The target was an RloB family protein, with this sequence: MHLNKPYDEIWCVFDRDPATSNKTGHTAQNFNKAIQLAKKEKIEVAYSNQAFEYWLILHFLDHQGGKFPRTEYNTKLNKSLKPFNCKYDGNSSKIVTTELFDVLESKEPKTNKIHRDLAIIRAEKIYNRLDHSNPANEESSTTIFKLVKRLLKDYP

The starting design was a 65-residue minibinder: MPNPPNAFVVRIRKPPGKDYWEVILRFLEDEPSPSEQAFRKYLAHLAKKLRERRPGREVTLRVYR

Predicted complex (target, then binder):
């Protein structure tokens, strides 16, 4: 029934990446303001604190939330990618290749579950443990799983 | 209130009377960061995969500057 009705949804997407120099809009204040404004305007938000790469990491690591040093993201992610003969240059180019995407959507050998589905479970579990009063202070966490779930809703 | 720098928009719509829906990606800033470009590329891959899984329902991917 919902699949046949018109809809028009707006999602604002951003991250907080303190490793990016000279970015005035990535302050804790601006990050929180953006989330508050979107809520007021009834615009959905997909954010990642810190950086988009935390979403990638949750595909492979069962991180339980809390601080995860941004400087370790690239090393930890590439350690997880090595068995798949895949790399991601998170310190420079940040190119999401077709090969990387295919790994993200592949099955984890130990569990036979799709890495992306595990990322959704991990991200949602972390999100549900937080009070959301100060999202900039809730590193590491991401709501990217909400957007991914929304895109998958009609395509199981 | 200014938009956060390096944000982009995903619009998910099914227009009235049409037999398709759209996933539209639009940058809010003139110079998106490498992280935002990575996220956009990730979503573009996902949207392409979703288009391939539902023949007869098209997903149009649009990228704006």
């Amino acid at each position: 029934m919902h699949l046949n009705k018109p809809y028009d949804e707006i999602w604002c997407v951003f991250d907080r990446d303190p490793a990016t120099s000279n970015k005035t809009g990535h302050t804790a204040q601006n990050f929180n303001k953006a989330i508050q404004l979107a809520k007021k305007e009834k615009i959905e938000v997909a954010y990642s604190n810190q950086a988009f790469e935390y979403w990638l990491i949750l595909h492979f690591l069962d991180h339980q939330g809390g601080k995860f040093p941004r400087t370790e993201y690239n090393t930890k992610l590439n350690k997880s990618l090595k068995p798949f003969n895949c790399k991601y240059d998170g310190n420079s180019s940040k190119i999401v290749t077709t090969e990387l995407f295919d790994v993200l959507e592949s099955k984890e050998p130990k569990t036979n579950k799709i890495h992306r589905d595990l990322a959704i479970i991990r991200a949602e579990k972390i999100y549900n443990r937080l009070d959301h009063s100060n999202p900039a202070n809730e590193e590491s966490s991401t709501t990217i799983f909400k957007l991914v779930k929304r895109l998958l809703k009609d395509y199981p | 209130m200014p938009n956060p720098p390096n944000a982009f928009v995903v619009r998910i719509r099914k227009p009235p009377g049409k037999d398709y829906w759209e996933v539209i990606l639009r940058f809010l800033e003139d110079e998106p960061s490498p992280s935002e470009q990575a996220f956009r590329k990730y979503l573009a891959h996902l949207a392409k995969k979703l288009r391939e899984r539902r023949p007869g329902r098209e997903v149009t991917l649009r990228v704006y500057r």

Every structure and binding outcome below was predicted by computation rather than measured.

## Round 1: P5A

Given P5A, the model expected essentially unaltered binding. This loop proline had rested against the target's G25, while alanine made no lasting contact, suggesting that the interaction mattered little. The starting sequence remained the working design.

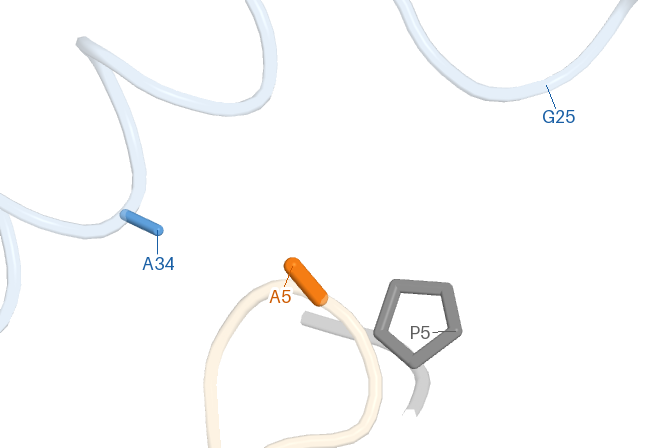
P5A near target G25 and A34, with the old side chain in gray, the new one in orange and target residues in blue. In every panel, a dashed line is a polar contact in that particular model; only those that persist from model to model count as bonds in the text.

## Round 2: I12L

The I12L form was predicted to perform worse than the working design and was dropped. In the binder's first strand, leucine kept the backbone hydrogen bond to target E9 and the contacts with R150 and L151, but leaned against E9 instead of W11. Isoleucine, which branches nearer the backbone, may fit this spot better.

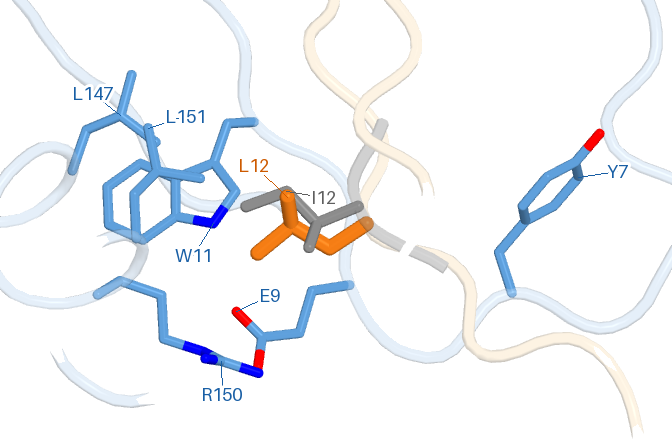
I12L among target E9, W11, R150 and L151.

## Round 3: H45L

The computed read on H45L was probably no real difference in affinity, so it was not kept. Leucine preserved this helix position's contacts with target T98 and F101 but lost histidine's hydrogen bond to the V96 backbone. That bond appeared dispensable.

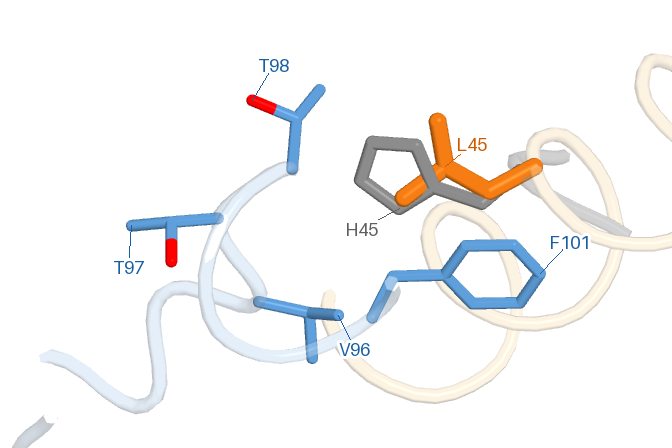
H45L beside target V96, T98 and F101.

## Round 4: P5A, V10A and R53K

The variant with P5A, V10A and R53K was a weaker predicted binder and was set aside. Binder A5 only grazed the target, A10 kept the strand's backbone bond to target W11, and K53 in the helix no longer put a positive charge near target R116.

Farther along the strand, binder R11 lost its salt bridge to target D8, and binder K14 its backbone bond to target Y7. Looser strand pairing may explain the result, though no single substitution could be blamed.

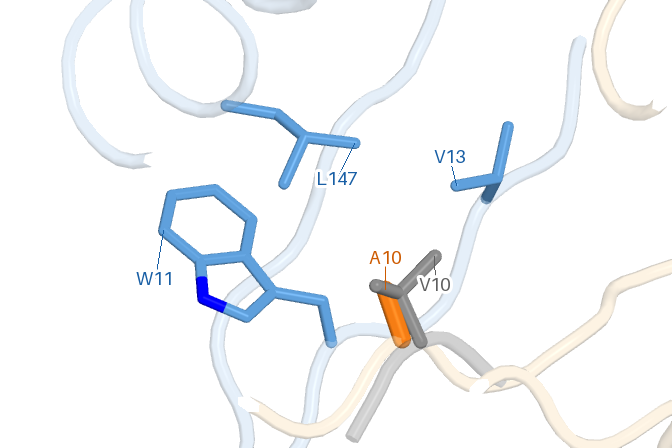
V10A with target W11, V13 and L147.

## Round 5: P5E, R11V and F27M

With P5E, R11V and F27M, the model expected diminished binding, and the working design stood. Valine still touched target D8 but, being uncharged, could not replace arginine's salt bridge. The backbone bond from binder K14 to target Y7 also disappeared again. Binder E5 merely brushed target K23 and G25, while position 27, in the second strand, stayed out of the interface.

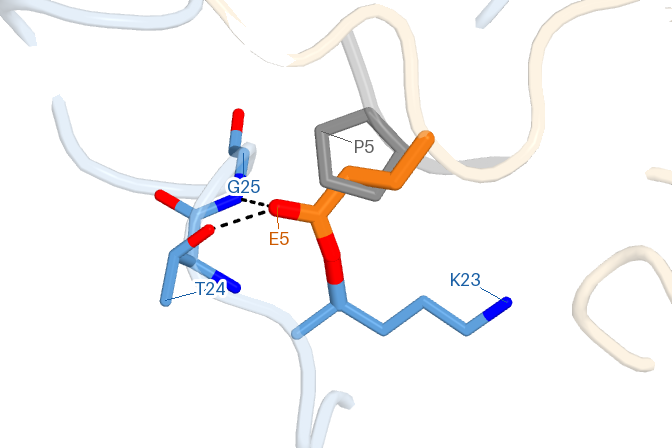
P5E near target K23, T24 and G25.

## Round 6: P4F

The P4F form performed better in the prediction and became the working design. Proline in this loop had touched target F14 and A34, whereas phenylalanine reached C12, A34, L37, A38 and I43. Its large ring probably buried more of this hydrophobic patch. The binder's M1 and P2 also gained contacts, with target I10 and I43 respectively.

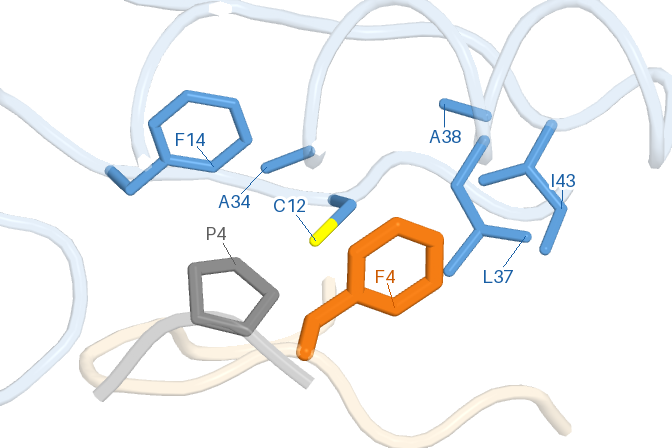
P4F among target C12, F14, A34, L37, A38 and I43.

## Round 7: R13E and K14E

The prediction for R13E with K14E was a probable loss in affinity, so neither was kept. Binder E13 made only glancing contact where arginine had lain against target D8. Position 14 exchanged its backbone pairing with target Y7 for a hydrogen bond to D8, and binder R11 lost its salt bridge. Negative charges may be poorly suited to a strand running beside the target's acidic D8 and E9.

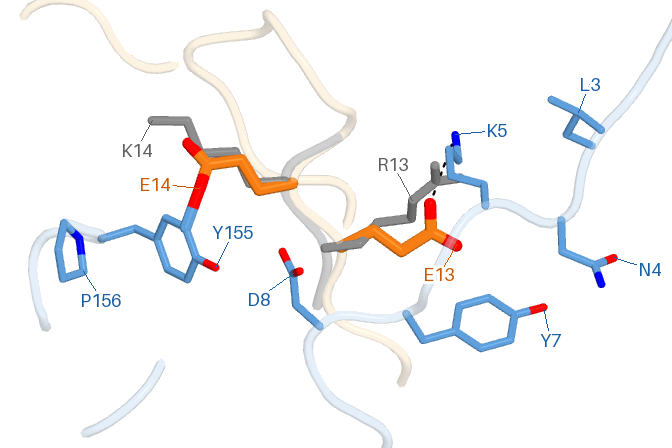
R13E and K14E near target N4, K5, Y7 and D8.

## Round 8: F4Y, R13I and S33Y

The variant carrying F4Y, R13I and S33Y was modelled as a far weaker binder and was discarded. Binder Y4 left the patch around target L37 and I43 for F14, N30 and F31, and hydrogen-bonded to the D15 backbone. Its hydroxyl may have favored a more polar setting. Binder I13 only skimmed target Y7 and D8, and loop position 33 had no stable contact before or after. The substitutions' separate effects could not be untangled.

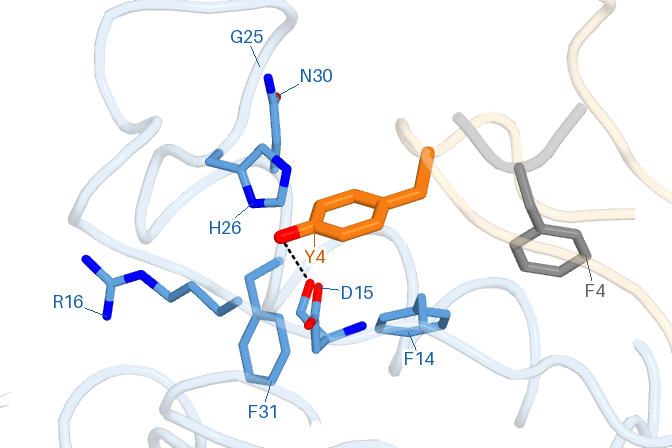
F4Y with target F14, D15, N30 and F31.

## Round 9: N6S, P34Y and K41F

Given N6S, P34Y and K41F, the model expected sharply diminished binding, and none went forward. Loop position 6 switched its hydrogen bond from the backbone of target T24 to that of V13. In the binder's helix, Y34 still met target K94, and F41 touched target I95 as well as V96. Binder P2, K14 and P16 lost contacts elsewhere, but these changes did not clearly explain so large a drop.

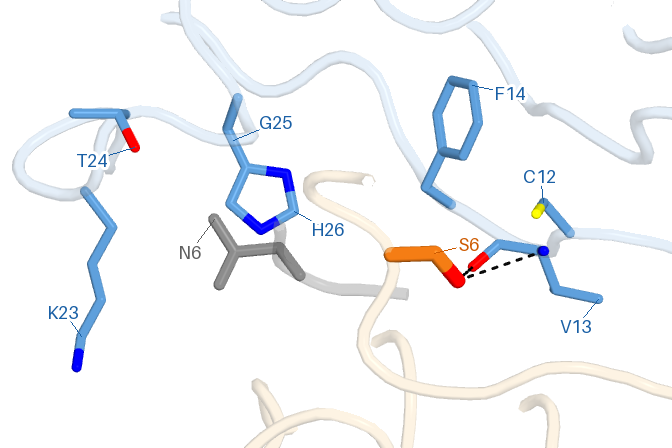
N6S near target V13, F14 and T24.

## Round 10: N6R, R13I and L46E

The form with N6R, R13I and L46E was predicted to perform far worse and was rejected. Binder R6 lost the hydrogen bond to target T24, and I13 shifted from target D8 to P6. In the helix, L46 had nestled against target F101 and V148. Glutamate gave up those contacts, forming a salt bridge with target R116 but also approaching the negative E105. Putting charge at a hydrophobic position was plausibly costly, although L46E was never tested alone.

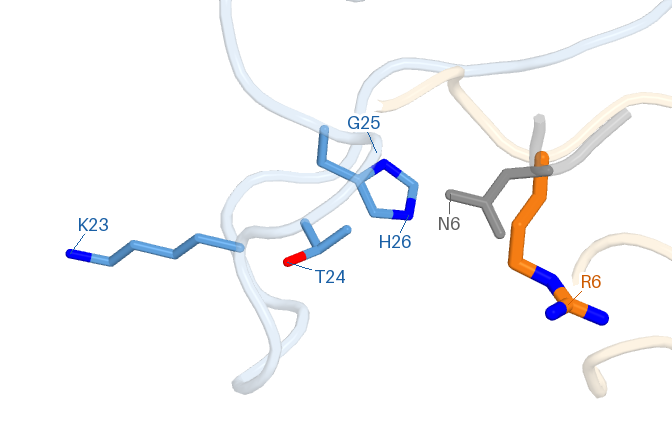
N6R beside target K23, T24, G25 and H26.

## Round 11: A47V and T60I

The computed read on A47V with T60I was a probable gain in affinity, and both joined the working design. Valine in the helix reached target L151, where alanine had made no lasting contact. Position 60, in the third strand, stayed off the interface. Added hydrophobic contact may have helped, as may isoleucine's fit within the binder's own fold, but the gain belonged to the pair.

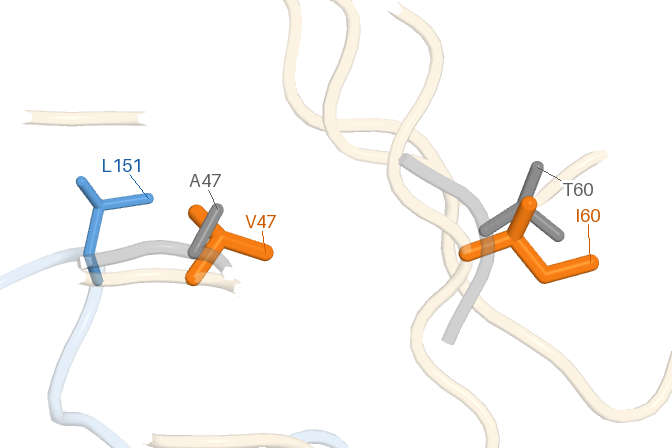
A47V and T60I, shown with target L151.

## Round 12: N6G

The N6G variant was about level with the working design in predicted binding and was not adopted. By then, the binder's N6 only brushed target V13, F14, G25 and H26, and glycine was similarly detached. The side chain seemed to contribute little.

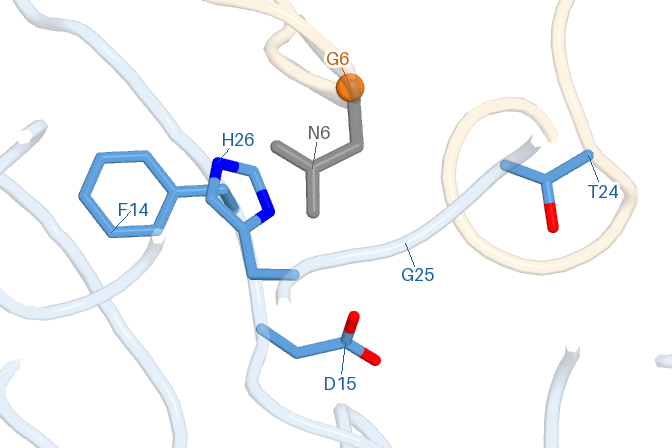
N6G near target F14, T24, G25 and H26.

## Round 13: N6G, K14L and H45P

With N6G, K14L and H45P together, the model expected improved binding, and all were carried forward. Binder G6 stayed mostly clear of the target. L14 preserved both the backbone bond and the packing with target Y7, while P45 kept target F101 but lost T98. At the binder's tip, M1 gained contact with target C12 and a backbone hydrogen bond to E41.

Leucine may suit the aromatic face of target Y7, but the contacts gave no clear explanation, and proline usually disrupts a helix.

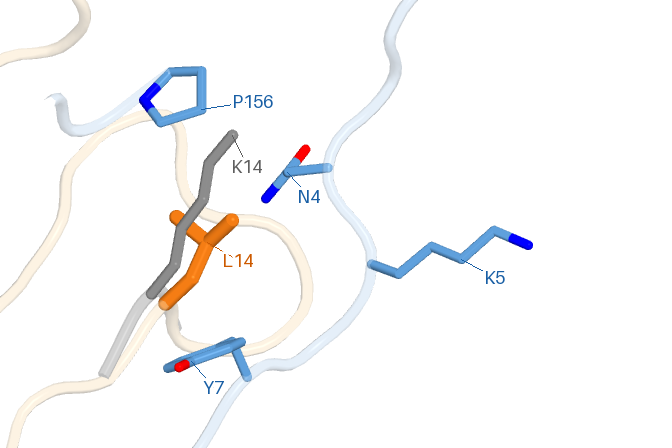
K14L with target N4, K5, Y7 and P156.

## Round 14: P15L and P16V

The form with P15L and P16V performed far worse in the prediction and was dropped. Locally, little changed: position 15 still lacked a stable contact, and V16 touched target P6 as proline had. The prolines may have held this binder loop in shape, something the contacts alone could not establish.

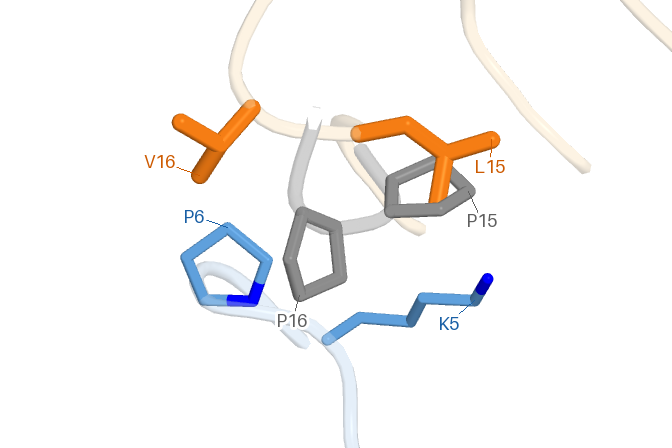
P15L and P16V beside target K5 and P6.

## Round 15: F4Y, L14F and L43M

The prediction for F4Y, L14F and L43M was a probable loss in affinity, leaving the working design unchanged. Binder F4 had by now moved to sit against target F14, H26, N30, F31 and A34. Tyrosine kept those partners, adding R16 and a hydrogen bond to H26. Binder F14 retained target Y7 and added L3, while M43 in the helix retained target L147.

Elsewhere, binder M1, W21 and F39 lost interactions with target C12, Y155 and F14 respectively, which may have outweighed the local additions.

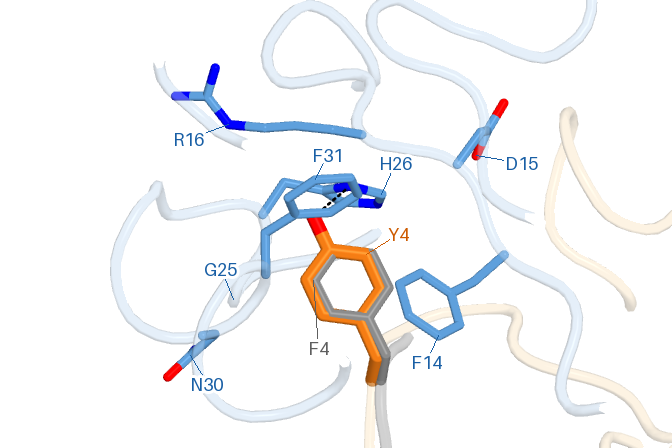
F4Y among target F14, R16, H26, N30 and F31.

## Round 16: R54L

The R54L variant was a weaker predicted binder and was not kept. In the loop after the helix, arginine had formed a salt bridge with target D154 and a hydrogen bond to the L152 backbone. Leucine touched target L152 and Y155 but made neither polar interaction, which probably accounted for the decline.

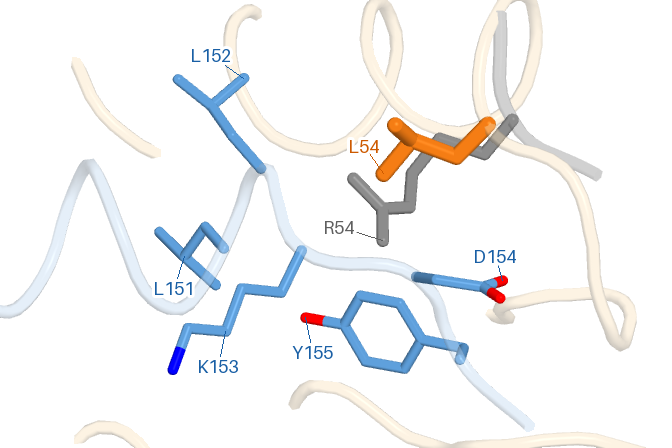
R54L beside target L152, D154 and Y155.

## The resulting design

The best design came from round 13 and carried P4F, N6G, K14L, H45P, A47V and T60I. It was predicted to bind far better than the start, with a confidently modelled interface.

Its sequence was: MPNFPGAFVVRIRLPPGKDYWEVILRFLEDEPSPSEQAFRKYLAPLVKKLRERRPGREVILRVYR

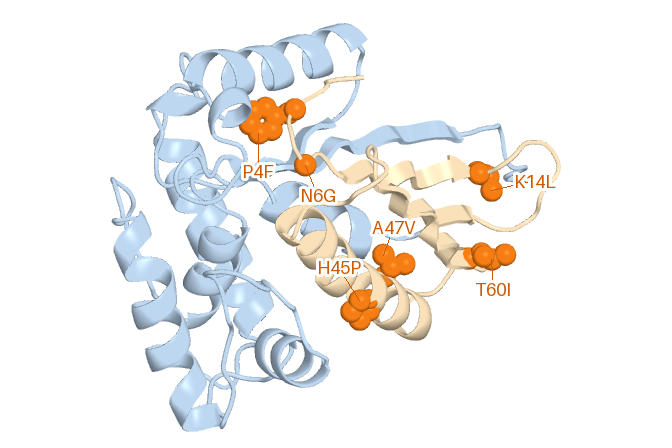
The final complex, with the target in pale blue, the binder in pale orange and side chains that differ from the start as orange spheres.

## What this target wants

The predictions favored a binder strand whose positions 8, 10, 12 and 14 paired through the backbone with target V13, W11, E9 and Y7. Isoleucine did better than leucine at 12, and the best design kept arginine at 11 opposite target D8. Ahead of that strand, phenylalanine at 4 was the only substitution shown to help on its own.

Along the binder's helix, the favored face was aromatic and hydrophobic: F39, Y42, L43, L46, V47 and L50 covered target residues including F52, W55, F101, L147 and L151. At its edge, binder K49 and R54 supplied positive partners for target E105 and D154. Binder positions 5, 6 and 45 tolerated some change.

The predictions argued against replacing R54 with leucine. More tentatively, since these came in combinations, they disfavored glutamate at binder positions 13, 14 and 46, tyrosine at 4, and removal of the prolines at 15 and 16.